# Design review of a minibinder against a Leptospira HPt domain

The binder covers a largely helical surface of an HPt domain-containing protein from Leptospira. Hydrophobic side chains there lie among polar and charged ones, next to a short loop.

Target sequence, which may be one domain of the full protein: MLVDWNRLDSLKQGDDEEEAAWLREMVESLLTNMEVRVNNIAHFTKEKKDAELQAELHQTKGVSANFGLEDLRALVAEAEQKLKSGDVNVSYILTLKIPEIWKSTKEELKKKFGI

Starting minibinder, 93 residues: MSLSKEARELKEEILVLKEEIFSIANEIIQLYFKGVKDKELYEEVKELFAIAFKLLKEFKKLVDEDSEDYKYIDRIHRAVLRYRKVLRGIFED

The two are predicted to dock like this:
Amino acid sequence: MLVDWNRLDSLKQGDDEEEAAWLREMVESLLTNMEVRVNNIAHFTKEKKDAELQAELHQTKGVSANFGLEDLRALVAEAEQKLKSGDVNVSYILTLKIPEIWKSTKEELKKKFGI
Amino acid sequence: MSLSKEARELKEEILVLKEEIFSIANEIIQLYFKGVKDKELYEEVKELFAIAFKLLKEFKKLVDEDSEDYKYIDRIHRAVLRYRKVLRGIFED
Repeated sequence: MLVDWNRLDSLKQGDDEEEAAWLREMVESLLTNMEVRVNNIAHFTKEKKDAELQAELHQTKGVSANFGLEDLRALVAEAEQKLKSGDVNVSYILTLKIPEIWKSTKEELKKKFGI
Repeated sequence: MSLSKEARELKEEILVLKEEIFSIANEIIQLYFKGVKDKELYEEVKELFAIAFKLLKEFKKLVDEDSEDYKYIDRIHRAVLRYRKVLRGIFED
């Protein structure tokens, strides 16, 4: 599933408009920052900067888990695991799939929050 | 019905504290999005949460649950709880 809506909605403390507006603004900030992370992953993959790639994958995994971006979380978790285990070329193949999963996730979030 | 002096003073303290909590919590979250987990700021805001929850609960004892002032403070209370939940997810899970 691209987005775990139960996880994301659970960040709110009620169904009033102030909580909904806060979540929308949080998602807008998430979208902006995740775009940078996905671009960094692509850059570090191309440049074969494995330490930087591992750090970026780890951070992307953490943010995705906290905000319910489940398909992205699973993909970056596998890419991180392969990199840590020394299967570097397998990790690179997985990171090449990240832009497509991110595009789909971004579109779902934009549709849900009217961004 | 107008607020008692005690309730008005609590409301003023709550509003000052909420601004500080929101500012620090937002900074922590933005740093987190950029890959930084600032534990020192987190410890600071946790102290403010404890004070804020005490004041919020005291205010709610003084004011009618159906009043506009109660509803306003209740929205602040829920926003503070929301930040605490998000920050706990970042630092404690």

Two binder helices make the starting interface. On helix 1, I29, Q30, Y32, F33 and K34 meet a patch that includes the target's M26, S29, N33, R37, V63, N66 and F67. On helix 3, R75, R78, L81, R82, K85 and V86 face the target's S10, E18, E19 and W22 and its loop residues Q13 and D16.

All structures and outcomes here are computed rather than measured, with each effect drawn from a comparison of predicted interfaces. Each trial makes one swap in the working design, meaning the best binder so far, and is judged against it.

## 1. I90->R

The swap I90->R on helix 3 makes predicted binding much weaker. Isoleucine only grazes the target's N66, and the arginine variant cannot be placed reliably on the target. So light a contact does not explain the loss, though a charge here may disturb the binder's own packing. I90 stays.

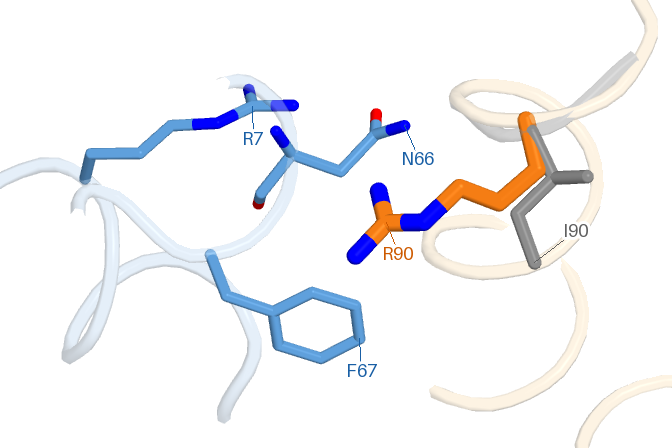
I90->R is laid onto the earlier pose, with the old side chain in gray, the new one in orange, and target residues R7, N66 and F67 in blue. Here and below, any dashes link polar atoms that lie close in one sampled model; a bond that most other predictions lack is treated as absent in the text.

## 2. F33->L

With F33->L on helix 1, predicted binding is stronger. Phenylalanine lies against the target's M26, S29, L30, N33, V63 and F67. Leucine keeps S29, N33 and F67, along with the backbone hydrogen bond to target R37.

Elsewhere, binder K34 loses its backbone bond to R37, while binder K85 gains packing against target L11 and hydrogen bonds to Q13 and the K12 backbone. The smaller hydrophobic side chain may let helix 3 settle better against the loop. L33 enters the working design.

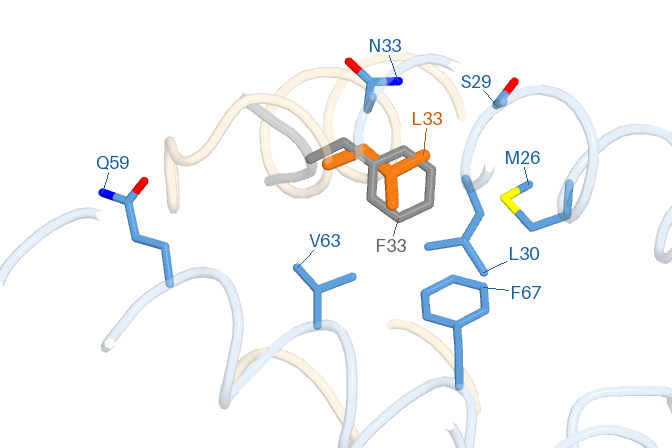
F33->L is shown among target residues M26, S29, L30, N33, V63 and F67.

## 3. R82->E

R82->E on helix 3 leaves predicted binding far weaker. Arginine rests against the target's K12, Q13 and W22 and forms a salt bridge with E19, whereas the variant has no dependable pose. Glutamate would set one negative charge near another, which probably adds to the cost of losing the bridge. R82 is kept.

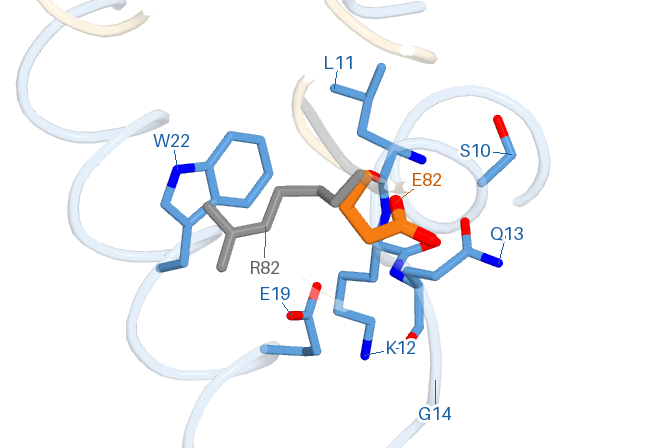
R82->E is overlaid on the earlier pose beside target residues K12, Q13, E19 and W22.

## 4. G89->Q

After G89->Q on helix 3, predicted binding is about the same. Glycine hardly reaches the target's N66, and glutamine only brushes R7, L11 and N66. There seems to be room for a side chain, but this one finds no firm partner. The working design keeps G89.

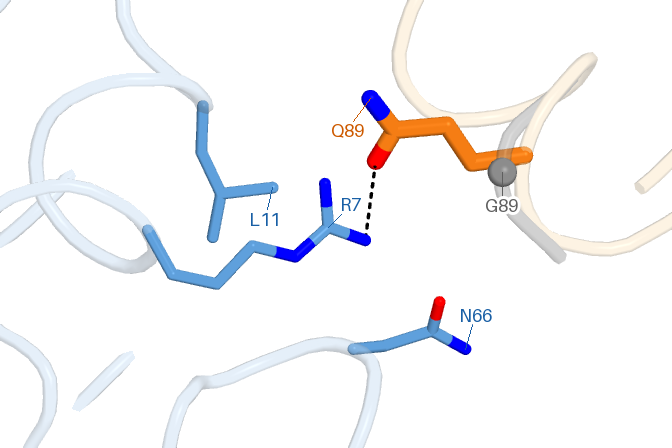
G89->Q appears with target residues R7, L11 and N66.

## 5. R82->H

The helix 3 swap R82->H gives much weaker predicted binding, with no trustworthy placement of the binder. Histidine is shorter than arginine and mostly uncharged, so it probably cannot bridge to the target's E19 while also lying along K12, Q13 and W22. The swap is dropped.

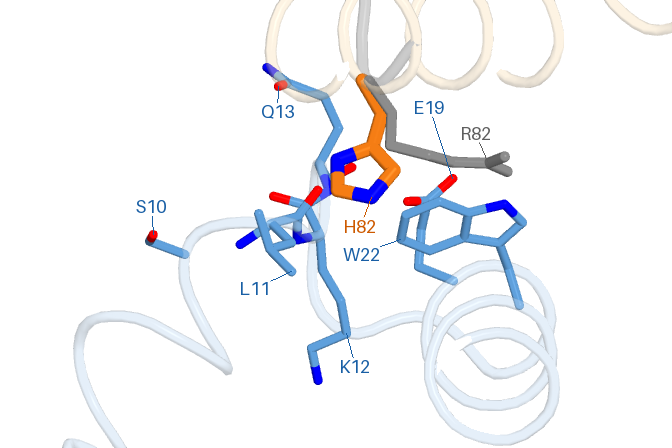
R82->H is laid onto the earlier pose near target residues K12, Q13, E19 and W22.

## 6. L33->S

With L33->S on helix 1, predicted binding becomes far weaker. Leucine sits against the target's S29, N33 and F67, while the serine variant finds no clear binding position. Although leucine improves on the larger phenylalanine, serine is probably too small and polar to cover this patch. L33 remains.

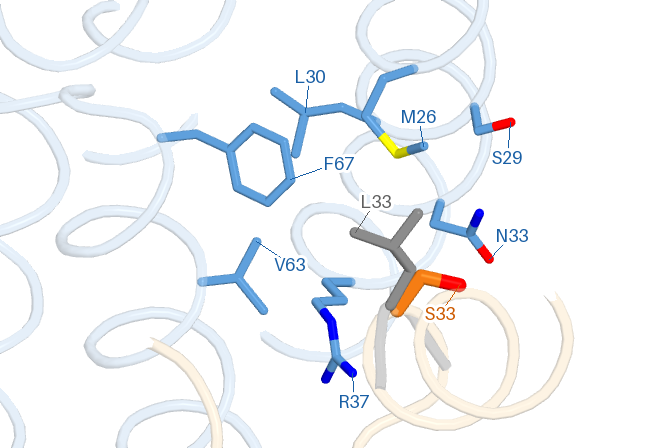
L33->S is superimposed on the earlier pose, with target residues including S29, N33, R37 and F67.

## 7. K85->R

K85->R on helix 3 makes predicted binding weaker. Both side chains hydrogen-bond to the target's Q13 and to the backbone of S10 and K12, but arginine loses the packing against L11. With the charge unchanged, the likely difference is shape: the slimmer lysine may fit better beside the loop. K85 is retained.

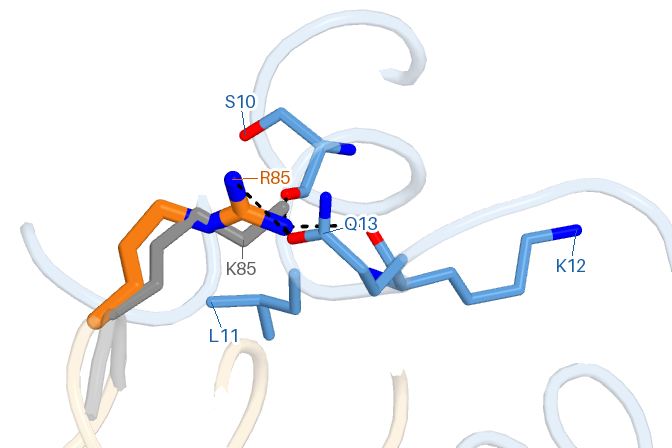
K85->R is shown beside target residues S10, L11, K12 and Q13.

## 8. K34->T

The swap K34->T on helix 1 results in weaker predicted binding. Lysine makes only glancing contact with the target's N33 and R37, and threonine does likewise while also skimming Q59. These contacts do not explain the result, though threonine's lower preference for helices could contribute. K34 stays.

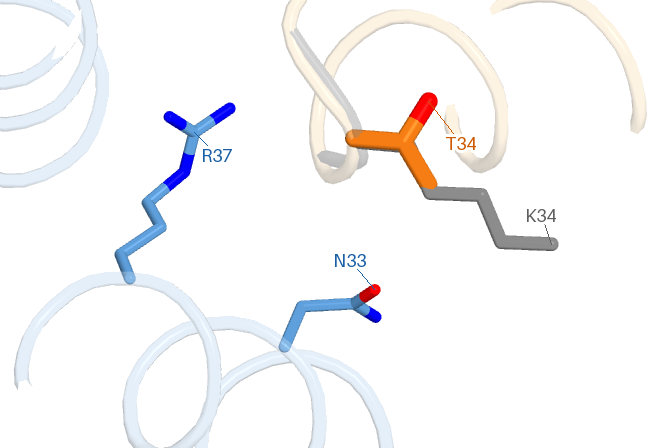
K34->T appears next to target residues N33 and R37.

## 9. R78->F

For R78->F on helix 3, predicted binding is much weaker. Arginine packs against the target's Q13 and forms a salt bridge with D16. Phenylalanine loses the bridge and scarcely reaches Q13, which suggests that an uncharged ring is a poor partner for this polar, acidic part of the loop. R78 is kept.

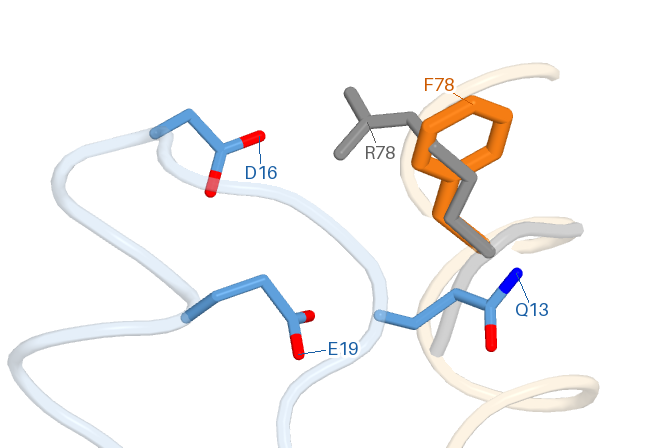
R78->F is drawn with target residues Q13, D16 and E19.

## 10. R82->W

R82->W on helix 3 produces far weaker predicted binding, and the variant's position on the target is uncertain. Tryptophan offers plenty of surface, but no charge to pair with the target's E19. Its rigid ring may also fit poorly where arginine runs past K12, Q13 and W22. The working design is unchanged.

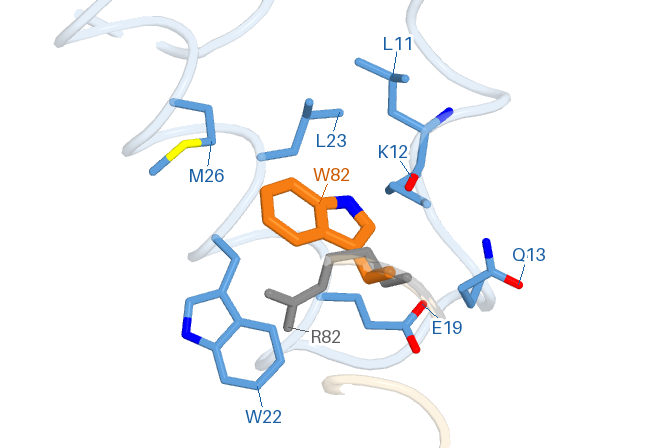
R82->W is shown among target residues K12, Q13, E19, W22 and M26.

## 11. G89->E

With G89->E on helix 3, predicted binding is weaker. Glycine's faint contact with the target's N66 gives way to a salt bridge with R7, so the contacts alone do not account for the loss. Since the similarly sized glutamine is tolerated, the charge may cost more than the bridge returns. G89 remains.

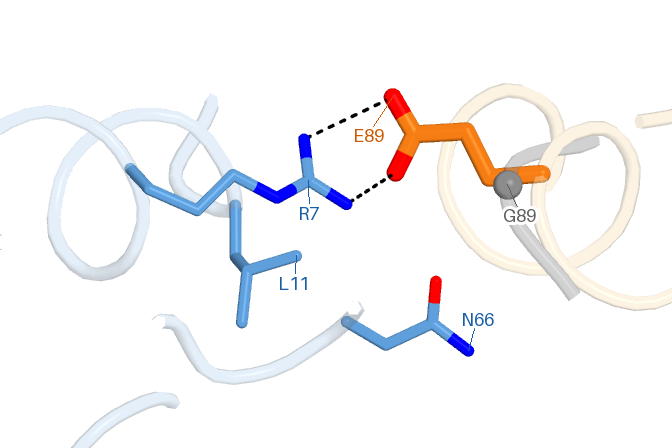
G89->E is shown near target residues R7, L11 and N66.

## 12. K5->E

K5->E, near the start of helix 1, leaves predicted binding essentially unchanged. Neither residue makes a lasting contact with the target, which may be why reversing the charge matters so little. The swap is not carried forward.

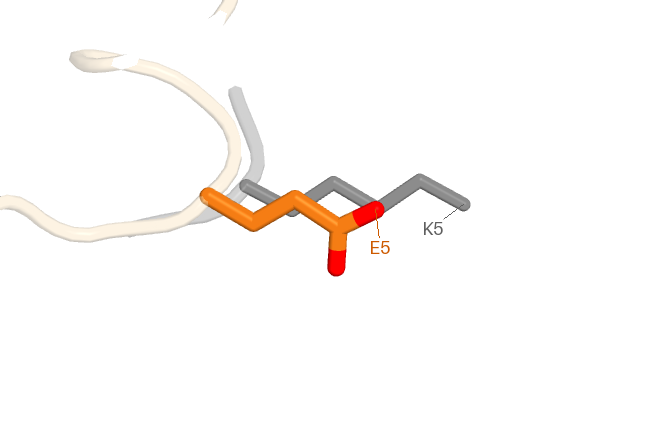
K5->E is shown with no target residue close enough to draw.

## 13. I29->M

After I29->M on helix 1, predicted binding holds about level. Both side chains lie against the target's M26, and in the variant binder L33 also reaches target L30. Either hydrophobic residue appears to serve, and the added contact brings no clear benefit. I29 stays.

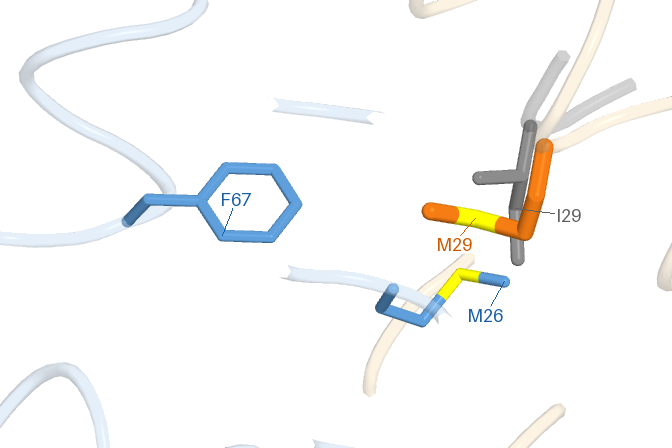
I29->M appears beside target residues M26 and F67.

## 14. R82->M

The swap R82->M on helix 3 makes predicted binding much weaker, and no reliable bound arrangement emerges. Methionine resembles arginine's flexible stem but lacks the charged tip that pairs with the target's E19. Together with glutamate, histidine and tryptophan, it suggests that this site needs reach combined with positive charge. R82 is retained.

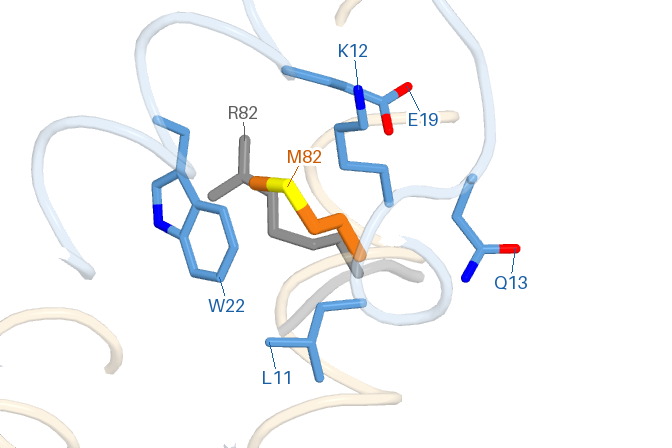
R82->M is drawn with target residues L11, K12, Q13, E19 and W22.

## 15. A50->E

A50->E on helix 2 gives stronger predicted binding. Neither alanine nor glutamate is in steady contact with the target, so the interface offers no direct explanation. An effect on the binder's own fold or charge balance is possible. E50 joins L33 in the working design.

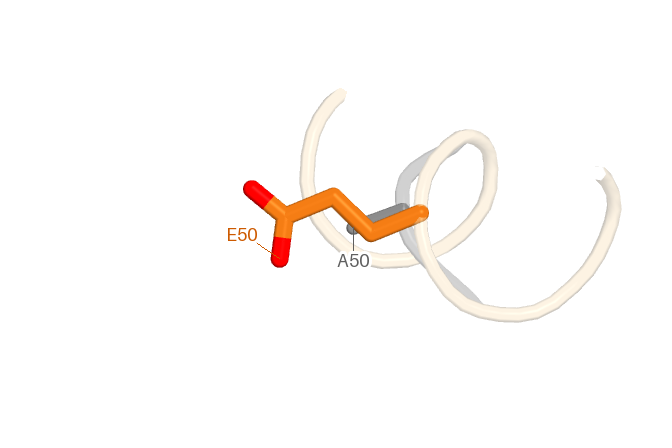
A50->E is shown with no target residue within drawing distance.

## 16. G89->E

G89->E on helix 3, now made in the design carrying E50, leaves predicted binding much weaker. As in trial 11, glycine only skims the target's N66 and glutamate forms a salt bridge with R7. The contacts do not explain why the loss is larger here, but both trials show that an added salt bridge need not improve a design. G89 is kept.

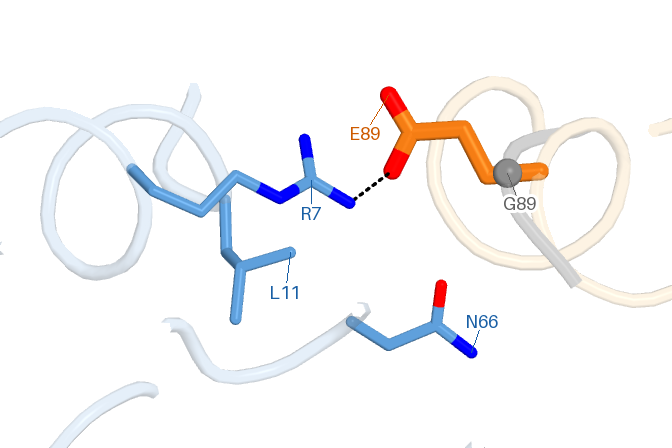
G89->E appears with target residues R7, L11 and N66.

## 17. Y32->L

With Y32->L on helix 1, predicted binding is far weaker. Tyrosine packs against the target's V63 and hydrogen-bonds to N66 and the backbone of G62 and V63. Leucine instead rests on N66 and F67, with a backbone hydrogen bond to N66, and the binder shifts on the target.

In the new pose, binder N26 bonds to target W22, the binder L33 backbone bonds to target N33, and binder R82 packs against target E19. However, binder Q30 loses its bond to target S29, and binder R78 and L81 no longer pack against target Q13. Tyrosine's ring and hydroxyl may therefore help position both helices. Y32 stays.

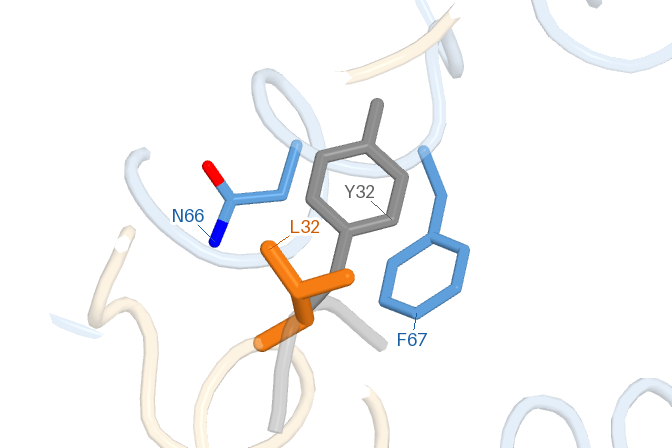
Y32->L is shown near target residues N66 and F67, with the old binder laid onto the new pose.

## 18. F22->S

F22->S on helix 1 makes little difference to predicted binding. Neither side chain engages the target consistently. Elsewhere, binder K18 gains a salt bridge with target E18 and binder R82 gains packing against target E19, without evident benefit. F22 remains.

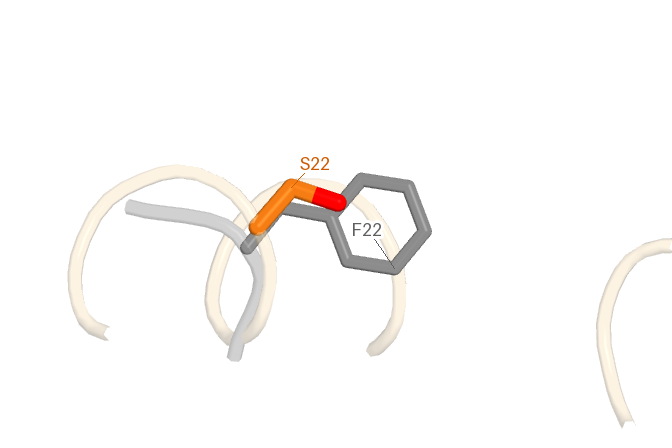
F22->S is shown with no target residue near enough to include.

## 19. I51->E

For I51->E on helix 2, predicted binding is much as before. Neither residue holds a contact with the target, and although binder R82 stops packing against target K12, that loss appears to be tolerated. The swap is not adopted.

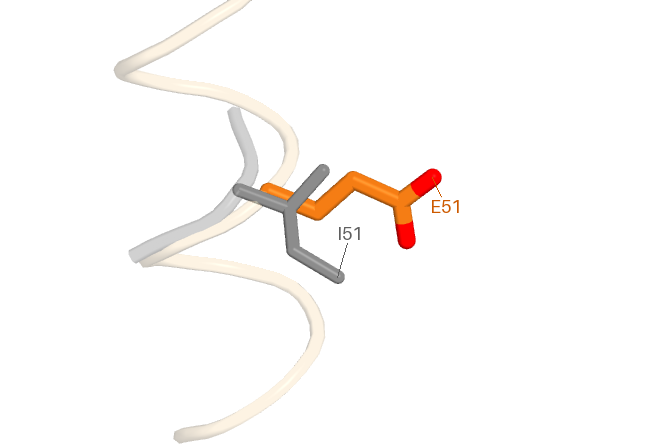
I51->E appears without target residues, as none lies close enough.

## The final design and what the target favors

The best design is the one from trial 15, carrying F33->L and A50->E. Its predicted binding is much stronger than that of the starting design, and its interface is modelled with confidence.

Final sequence: MSLSKEARELKEEILVLKEEIFSIANEIIQLYLKGVKDKELYEEVKELFEIAFKLLKEFKKLVDEDSEDYKYIDRIHRAVLRYRKVLRGIFED

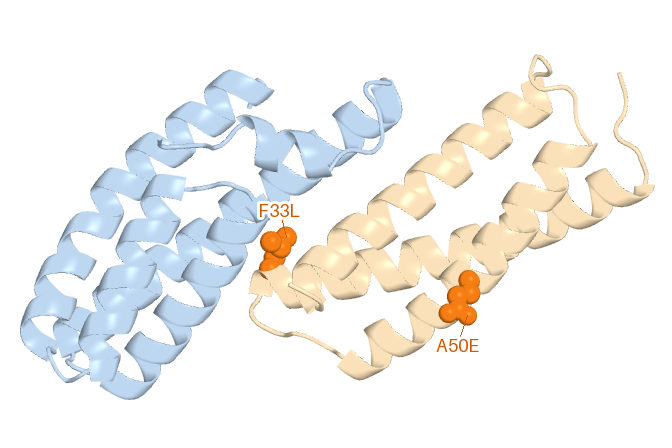
The final complex has the target in pale blue and the binder in pale orange, with orange spheres marking the side chains that differ from the start.

On binder helix 1, the predictions favor tyrosine at 32, bonding to the target's G62, V63 and N66, and a medium-sized hydrophobic residue at 33, against the target's S29, N33 and F67. Leucine does better there than phenylalanine and far better than serine. Binder position 29 accepts isoleucine or methionine against target M26.

On binder helix 3, they favor long, positively charged side chains: R78 for the target's D16, R82 for its E19 and W22, and K85 for its stretch from S10 to Q13. Binder Q30, R75, L81, Y83 and V86 complete the modelled interface, but no trial tests them.

The predictions argue against removing the positive charge at binder positions 78 and 82, and against leucine at 32, threonine at 34, glutamate at 89, or arginine at 85 or 90. Away from the interface they favor glutamate at 50, for reasons the contacts do not reveal. Above all, they favor a binder that pairs a tyrosine and a leucine on the target's helical patch with basic side chains along its loop and the neighboring acidic residues.